# Editing an antibody Fv against an HPr domain-containing protein

The target was an HPr domain-containing protein from Eubacteriales: MPEAVAEELCVKFRNIDEIQGFAKAVNQFDGDVDLKQGRITIDAKSLLGICSMNIEEEMELQVFNGDAEELKELIKKFLV

The starting heavy chain (HC) and light chain (LC), each numbered sequentially: VH: DVQLQESGPSLVKPSQTLSLTCSVTGDSVTNYAVSWIRKFPGNRLEYMGFVFPDGLTVYNPSLKSRISITRDTSKNQYYLDLNSVTTEDTATYYCANLENDYWGQGTLVTVSA VL: DIVLTQSPATLSVTPGNSVSLSCRASQSVVNQLHWYQQKSHESPRLLIKYASQSVSGIPSRFSGSGSGTDFTLSINSVETEDFGMYFCQQDGTLPLTFGGGTKLEIK

Structure prediction before any mutation:
Amino acid sequence: MPEAVAEELCVKFRNIDEIQGFAKAVNQFDGDVDLKQGRITIDAKSLLGICSMNIEEEMELQVFNGDAEELKELIKKFLV
Amino acid sequence: DVQLQESGPSLVKPSQTLSLTCSVTGDSVTNYAVSWIRKFPGNRLEYMGFVFPDGLTVYNPSLKSRISITRDTSKNQYYLDLNSVTTEDTATYYCANLENDYWGQGTLVTVSA
Amino acid sequence: DIVLTQSPATLSVTPGNSVSLSCRASQSVVNQLHWYQQKSHESPRLLIKYASQSVSGIPSRFSGSGSGTDFTLSINSVETEDFGMYFCQQDGTLPLTFGGGTKLEIK
Repeated sequence: MPEAVAEELCVKFRNIDEIQGFAKAVNQFDGDVDLKQGRITIDAKSLLGICSMNIEEEMELQVFNGDAEELKELIKKFLV
Repeated sequence: DVQLQESGPSLVKPSQTLSLTCSVTGDSVTNYAVSWIRKFPGNRLEYMGFVFPDGLTVYNPSLKSRISITRDTSKNQYYLDLNSVTTEDTATYYCANLENDYWGQGTLVTVSA
Repeated sequence: DIVLTQSPATLSVTPGNSVSLSCRASQSVVNQLHWYQQKSHESPRLLIKYASQSVSGIPSRFSGSGSGTDFTLSINSVETEDFGMYFCQQDGTLPLTFGGGTKLEIK
């Protein structure tokens, strides 16, 4: 039987418009959300924070408060 | 200990290109997004654009046809070019990293015949 | 572009009194609203981030509140060093925009 995998949420953006859409979607969520890339961690609700990362690569998403399934639905189209 | 400092001419004639340099010390330019922001007489601030660590640029659409922001990683510098200036471009120009609240001291550029 | 309207344009206050500065956005920026102070001949300095979060090194008499379109910077017991310009700035939507500023001056 397959082991239940703790979902590693990853996002990727093609352009600045997608980054804006993502930040707006995450801002609807009433929880704390971080994006990580290597050793860098930023607030996923911060448009400038996201833009300070290497946007050509995937970013790992971490949820600390709130309903992770709700967040997944809000950001579904950005998930890798 | 990161510091930013603007440099360039203090007087530019109308229709010329305004060219400014932002020098970064204490770290590599490839580690920072740098924004250019200007303050007009009368205390109005305008975001002009910025360069991300990976080299992506984003410009204020109001300046898109006239602005270029570039960098030289070997000199640890960012550059602002604003073409076809008028007296309305007279302002104090800042380079900044907004995420960490690092600002240069600002440089006043007057556009005058 | 999101327009940030600050009021009042000028606020005269006697040191020791408390004040509130308003910033209204033309569209919701959720909590992506920051407050800066700029004194004469100085660069801007971040006072409050994300509407209400404190910034290291900023006196506790500065506080922020609001979300969406209506935001307030409060200065409890104004000191003489607090006089200068105050700007709100949003980074929820590109391009980044600043408010027109409130000048805080001695009464």

Nothing was measured at the bench; all structures and binding effects were model predictions.

## LC G92Y

Let's begin in CDR-L3, where LC Gly92 only grazed the target's Lys24 and Leu47. The first candidate carried G92Y, and it was predicted to bind far better. The tyrosine lay against Lys24 and Asn27 on a target helix, while neighbouring contacts rearranged. A broad ring probably covered surface that glycine, with no side chain, had left open. This became the parent, the design to beat.

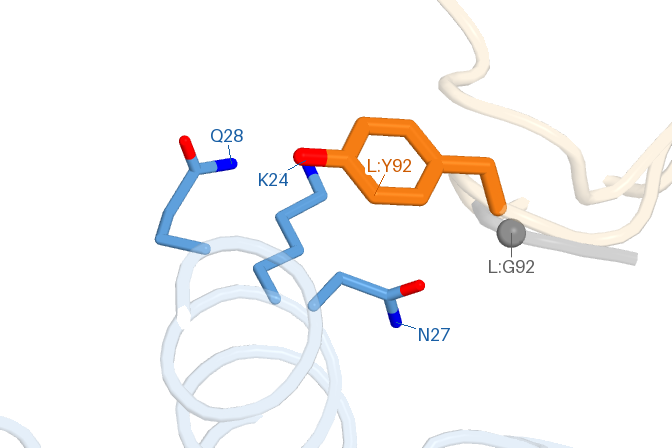
LC G92Y is shown with the old residue in gray, the new in orange, and target Lys24, Asn27 and Gln28 in blue. In every panel, a dashed line is a polar contact in that particular model; the text counts only contacts that most of the models share.

## LC T93S

Next door, LC Thr93 hydrogen-bonded to target Lys24. When introduced, T93S had essentially no predicted effect on binding. Serine kept the bond, as its hydroxyl would allow, and the parent stayed.

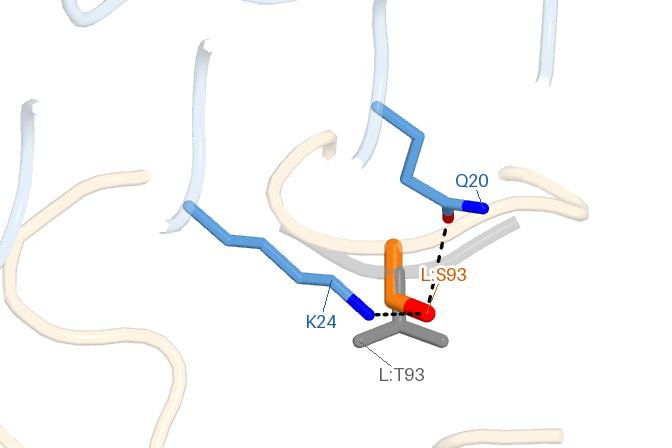
LC T93S is shown with target Gln20 and Lys24.

## HC D54N/LC V30Y

HC Asp54, in CDR-H2, sat near the target's like-charged Glu56, and LC Val30, in CDR-L1, brushed Asn27. Our model suggested that D54N/V30Y enhanced recognition. The asparagine lightly touched target Ile55 and Glu56, and the tyrosine rested on Asn27 and Gln28, although LC Gln32 lost its hydrogen bond to Asn27. Less repulsion, broader packing or both could account for the gain. Both edits were kept.

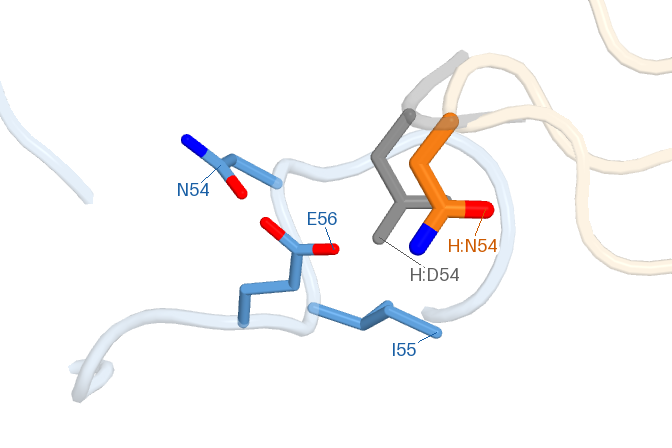
HC D54N is shown with the target's own Asn54, Ile55 and Glu56.

## HC L56W

HC Leu56, also in CDR-H2, made only glancing contact with target Ile55. Predicted binding placed L56W level with the parent. Tryptophan reached the target loop residues Arg14, Asn15 and Ile55, and HC Asn54 gained a hydrogen bond to Glu56. Those extra contacts brought no clear benefit, so leucine stayed.

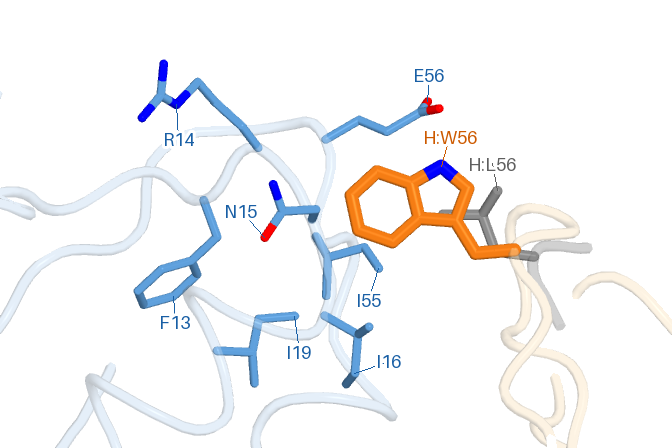
HC L56W is shown with target Phe13, Arg14, Asn15, Ile16, Ile19, Ile55 and Glu56.

## LC T93S on the newer parent

We then returned to LC Thr93, still hydrogen-bonded to target Lys24, and the same change was made: T93S. The predicted outcome was an improvement, and serine was carried forward. The bond persisted, so the contacts did not explain the gain. The changed background may have mattered, or simply variation between predictions.

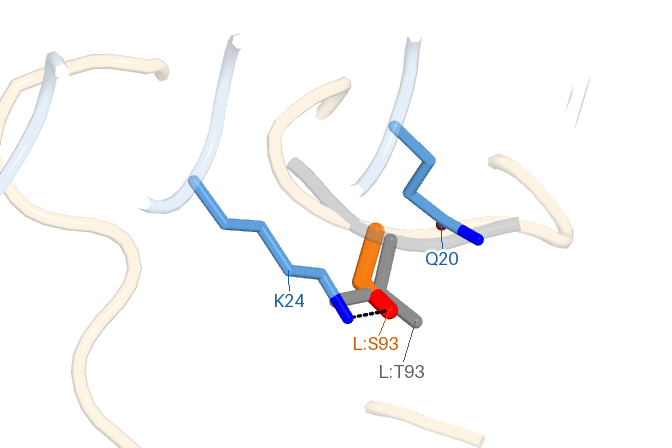
LC T93S is shown in the newer parent with target Gln20 and Lys24.

## HC F52L/LC S93A

HC Phe52, in CDR-H2, leaned on target Ile16 and Cys51, while LC Ser93 bonded to Lys24. The F52L/S93A variant showed about the same predicted binding. Leucine retained only Cys51, and alanine, lacking a hydroxyl, merely skimmed Gln20 and Lys24. Neither lost contact seemed essential, though the edits could have offset each other. The parent stood.

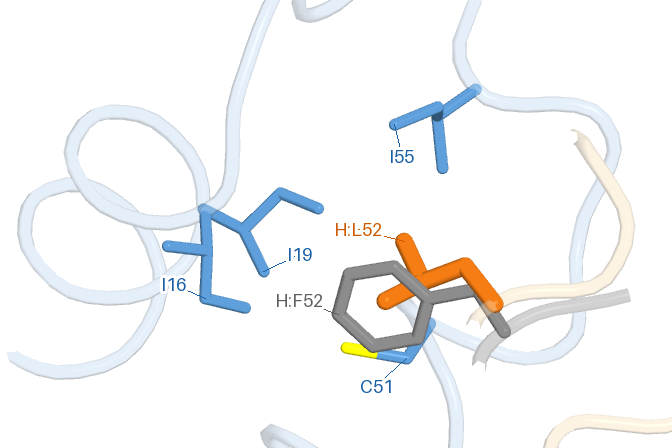
HC F52L is shown with target Ile16, Ile19, Cys51 and Ile55.

## HC A33V/F52L

HC Ala33, in CDR-H1, had no lasting target contact, and HC Phe52 still met Ile16 and Cys51. Together, A33V/F52L made the binder a better predicted partner. Valine settled against target Cys51 and Ser52, and leucine again kept Cys51. Valine may have filled a small gap, but it was never tested alone, so the credit belonged to the pair. Both joined the parent.

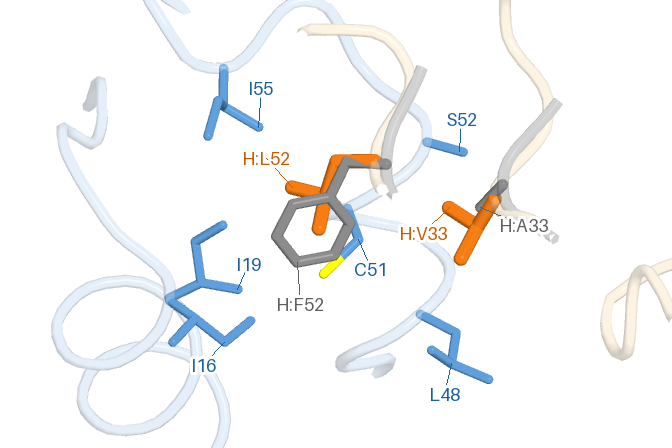
HC A33V/F52L is shown with target Ile16, Ile19, Leu48, Cys51, Ser52 and Ile55.

## HC P53N/V58E

In CDR-H2, HC Pro53 rested on target Ser52, and HC Val58 on Ile16. Introducing P53N/V58E left predicted binding about where it was, and the parent stayed. Asparagine made no stable contact, and glutamate approached the negative Asp17. HC Leu52 picked up Ile16 as LC Leu94 released it. We might have expected a penalty, and the contacts left its absence unexplained.

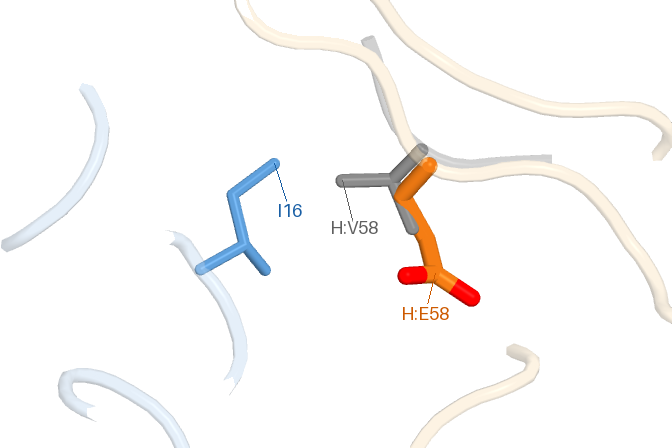
HC V58E is shown with target Ile16.

## HC E99Q

HC Glu99, in CDR-H3, lay against target Leu48. Our model suggested that E99Q did not appreciably affect recognition. Glutamine preserved that packing and added a hydrogen bond to Ser52. The charge therefore seemed dispensable, but the edit was not adopted.

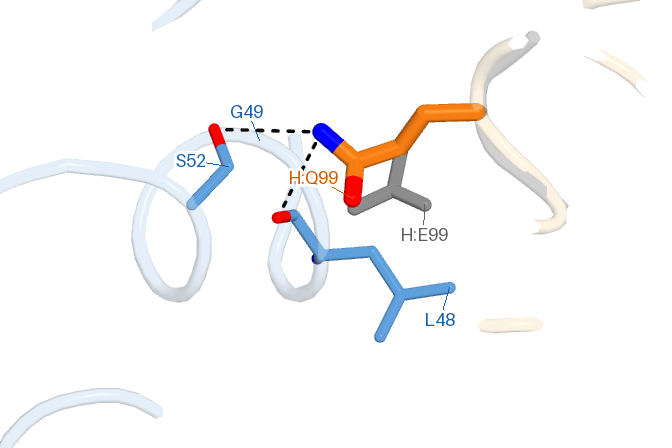
HC E99Q is shown with target Leu48, Gly49 and Ser52.

## HC L56F/LC L94R

HC Leu56 brushed target Arg14, Asn15 and Ile55. LC Leu94, in CDR-L3, nestled against Ile16, Gln20 and Leu47, with a backbone hydrogen bond to Gln20. In the computed ranking, L56F/L94R came out level with the parent. Phenylalanine held no steady contact. Arginine gave up Leu47 but added a salt bridge to Asp17 and another hydrogen bond to Gln20. Polar gains may have balanced lost hydrophobic packing, and neither edit was kept.

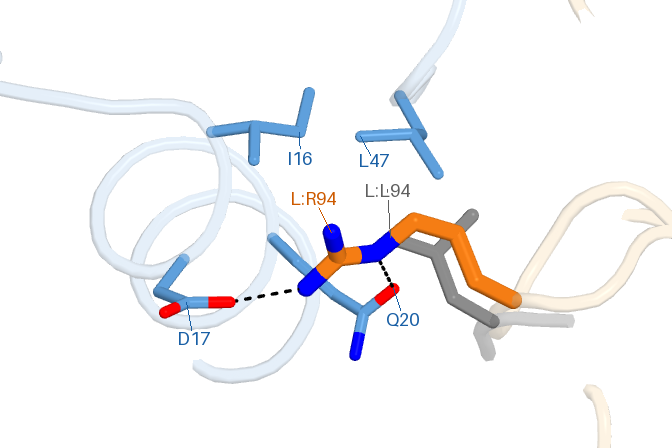
LC L94R is shown with target Ile16, Asp17, Gln20 and Leu47.

## HC E99L/LC L94R

With HC Glu99 on target Leu48, and LC Leu94 on Ile16, Gln20 and Leu47, the next change was E99L/L94R. The predicted outcome was no real change. The new leucine covered Leu48 and Gly49, arginine repeated its trade of Leu47 for Asp17, and LC Tyr50 lost its hydrogen bond to Ser46. Gains and losses perhaps cancelled again, and the parent remained.

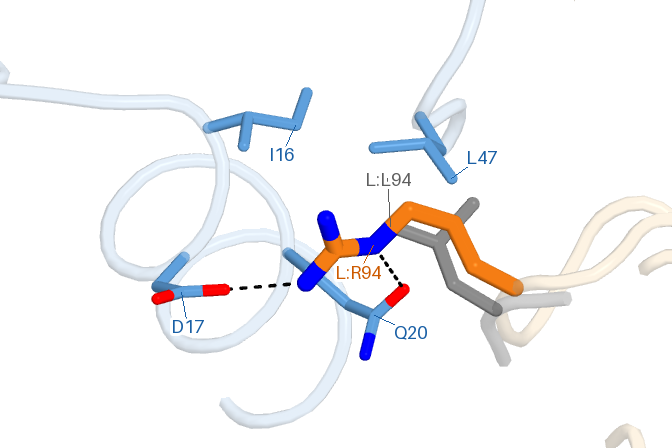
LC L94R, from the E99L/L94R candidate, is shown with target Ile16, Asp17, Gln20 and Leu47.

## LC Q32R

LC Gln32, in CDR-L1, was only loosely in touch with target Asn27, Lys45 and Ser46. The Q32R variant showed essentially unchanged predicted binding. Arginine pressed against Asn27 and Ser46 and formed a salt bridge with Asp43, but LC Tyr50 lost its bond to Ser46. One polar interaction may simply have replaced another, and glutamine stayed.

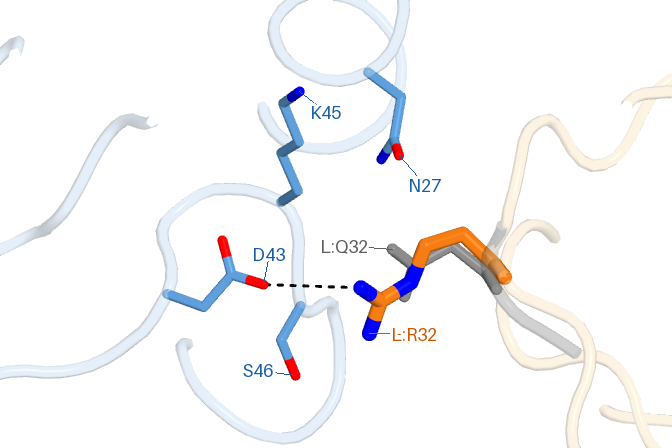
LC Q32R is shown with target Asn27, Asp43, Lys45 and Ser46.

## HC N31M

HC Asn31, in CDR-H1, just reached target Ser52. With N31M, the candidate was predicted to bind much like the parent. Methionine found no stable partner, suggesting a position at the margin of the interface. The edit was dropped.

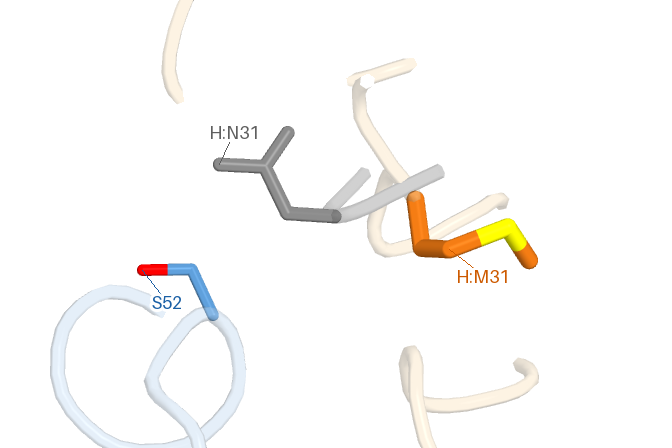
HC N31M is shown with target Ser52.

## HC L56I

Back at HC Leu56, which skimmed target Arg14, Asn15 and Ile55, the edit was L56I. Once introduced, it had no clear effect on predicted binding. Isoleucine made the same faint contacts, so leucine stayed. With tryptophan and phenylalanine also bringing no gain, this position seemed to contribute little.

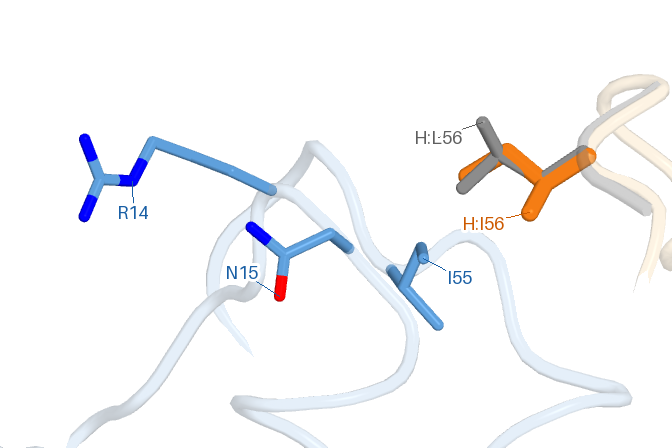
HC L56I is shown with target Arg14, Asn15 and Ile55.

## LC Y92E

LC Tyr92 lay across target Lys24 and Asn27. Our model suggested that Y92E hindered recognition. Glutamate hydrogen-bonded to Asn27 but lost the packing and formed no salt bridge with Lys24. One polar bond apparently could not replace the ring's surface, and tyrosine stayed.

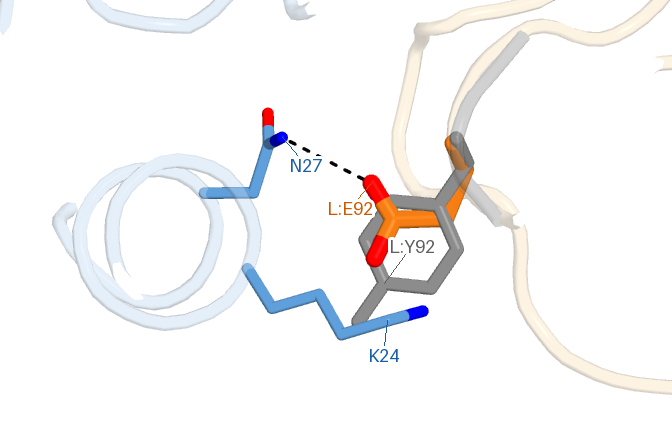
LC Y92E is shown with target Lys24 and Asn27.

## HC V33T/LC Y92T

HC Val33 sat against target Cys51 and Ser52, and LC Tyr92 against Lys24 and Asn27. Predicted binding put V33T/Y92T far below the parent, which was retained. HC Thr33 only grazed its neighbours, and LC Thr92 had no lasting contact. LC Tyr30 also lost Gln28, and LC Ser93 lost its bond to Lys24. Removing the ring plausibly hurt, but the more polar residue at HC 33 could have contributed too.

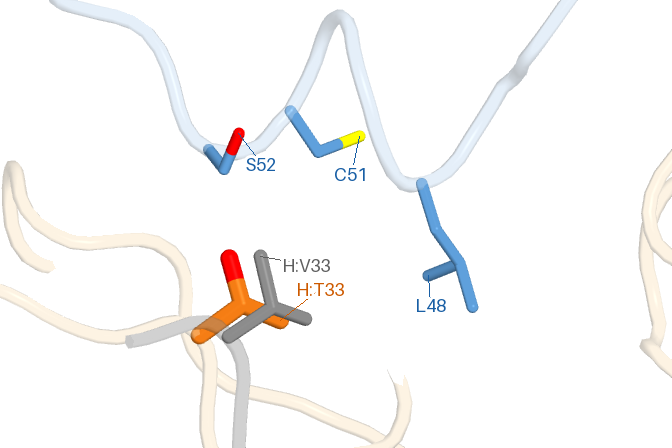
HC V33T is shown with target Leu48, Cys51 and Ser52.

## LC Y92F

Again we had LC Tyr92 on target Lys24 and Asn27, and the change was Y92F. The predicted outcome was no appreciable change. Phenylalanine kept both contacts, which suggested that the ring mattered and the hydroxyl did not. The parent kept its tyrosine.

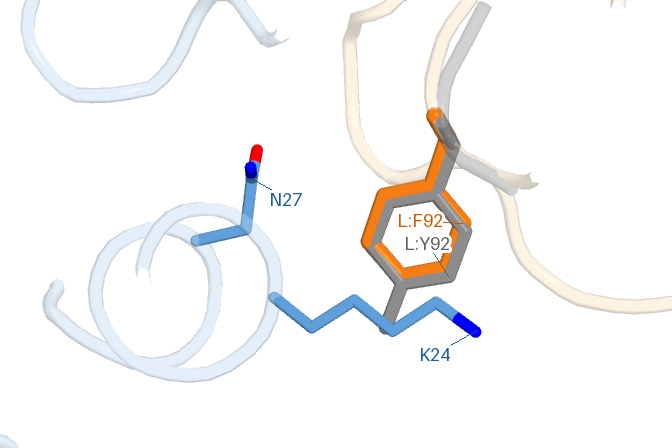
LC Y92F is shown with target Lys24 and Asn27.

## What this target wanted from a binder

The best design carried HC A33V/F52L/D54N and LC V30Y/G92Y/T93S. It was predicted to bind far better than the start, with a confidently modelled interface.

Its sequence was: VH: DVQLQESGPSLVKPSQTLSLTCSVTGDSVTNYVVSWIRKFPGNRLEYMGFVLPNGLTVYNPSLKSRISITRDTSKNQYYLDLNSVTTEDTATYYCANLENDYWGQGTLVTVSA VL: DIVLTQSPATLSVTPGNSVSLSCRASQSVYNQLHWYQQKSHESPRLLIKYASQSVSGIPSRFSGSGSGTDFTLSINSVETEDFGMYFCQQDYSLPLTFGGGTKLEIK

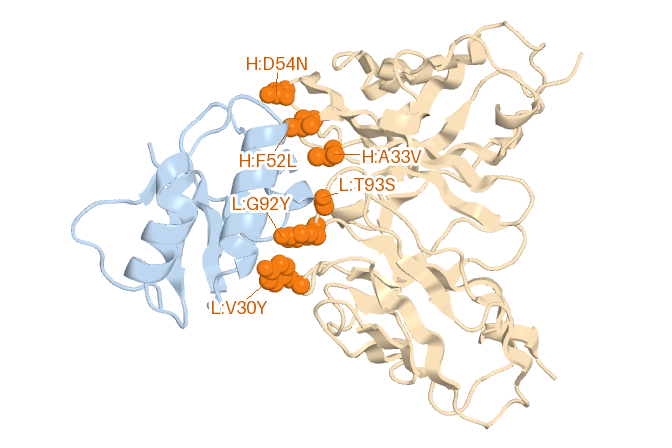
The final complex is shown with the target in pale blue, the binder in pale orange, and side chains that differ from the start as orange spheres.

So what did the predictions favor? Most clearly, they favored an aromatic ring at LC 92, tyrosine or phenylalanine, over target Lys24 and Asn27. Beside it, LC Tyr30 covered Asn27 and Gln28, and the small, polar LC Ser93 bonded to Gln20 and Lys24.

They also favored compact hydrophobic residues at HC 33 and 52 against target Cys51, and neutral asparagine at HC 54, which finally hydrogen-bonded to Glu56. These edits, like LC Tyr30, improved predictions only in pairs.

Much of the remaining interface was inherited. HC Phe50, HC Leu98, HC Glu99 and LC Leu96 surrounded target Leu48, LC Leu94 met Ile16, Gln20 and Leu47, and LC Tyr50 bonded to Ser46. Of these, only HC 99 and LC 94 were varied, and both tolerated other long side chains.

The predictions gave no reward for new salt bridges from LC 32 or 94, or for different hydrophobic residues at HC 31 or 56. What they argued against was trading the ring at LC 92 for a small or acidic residue.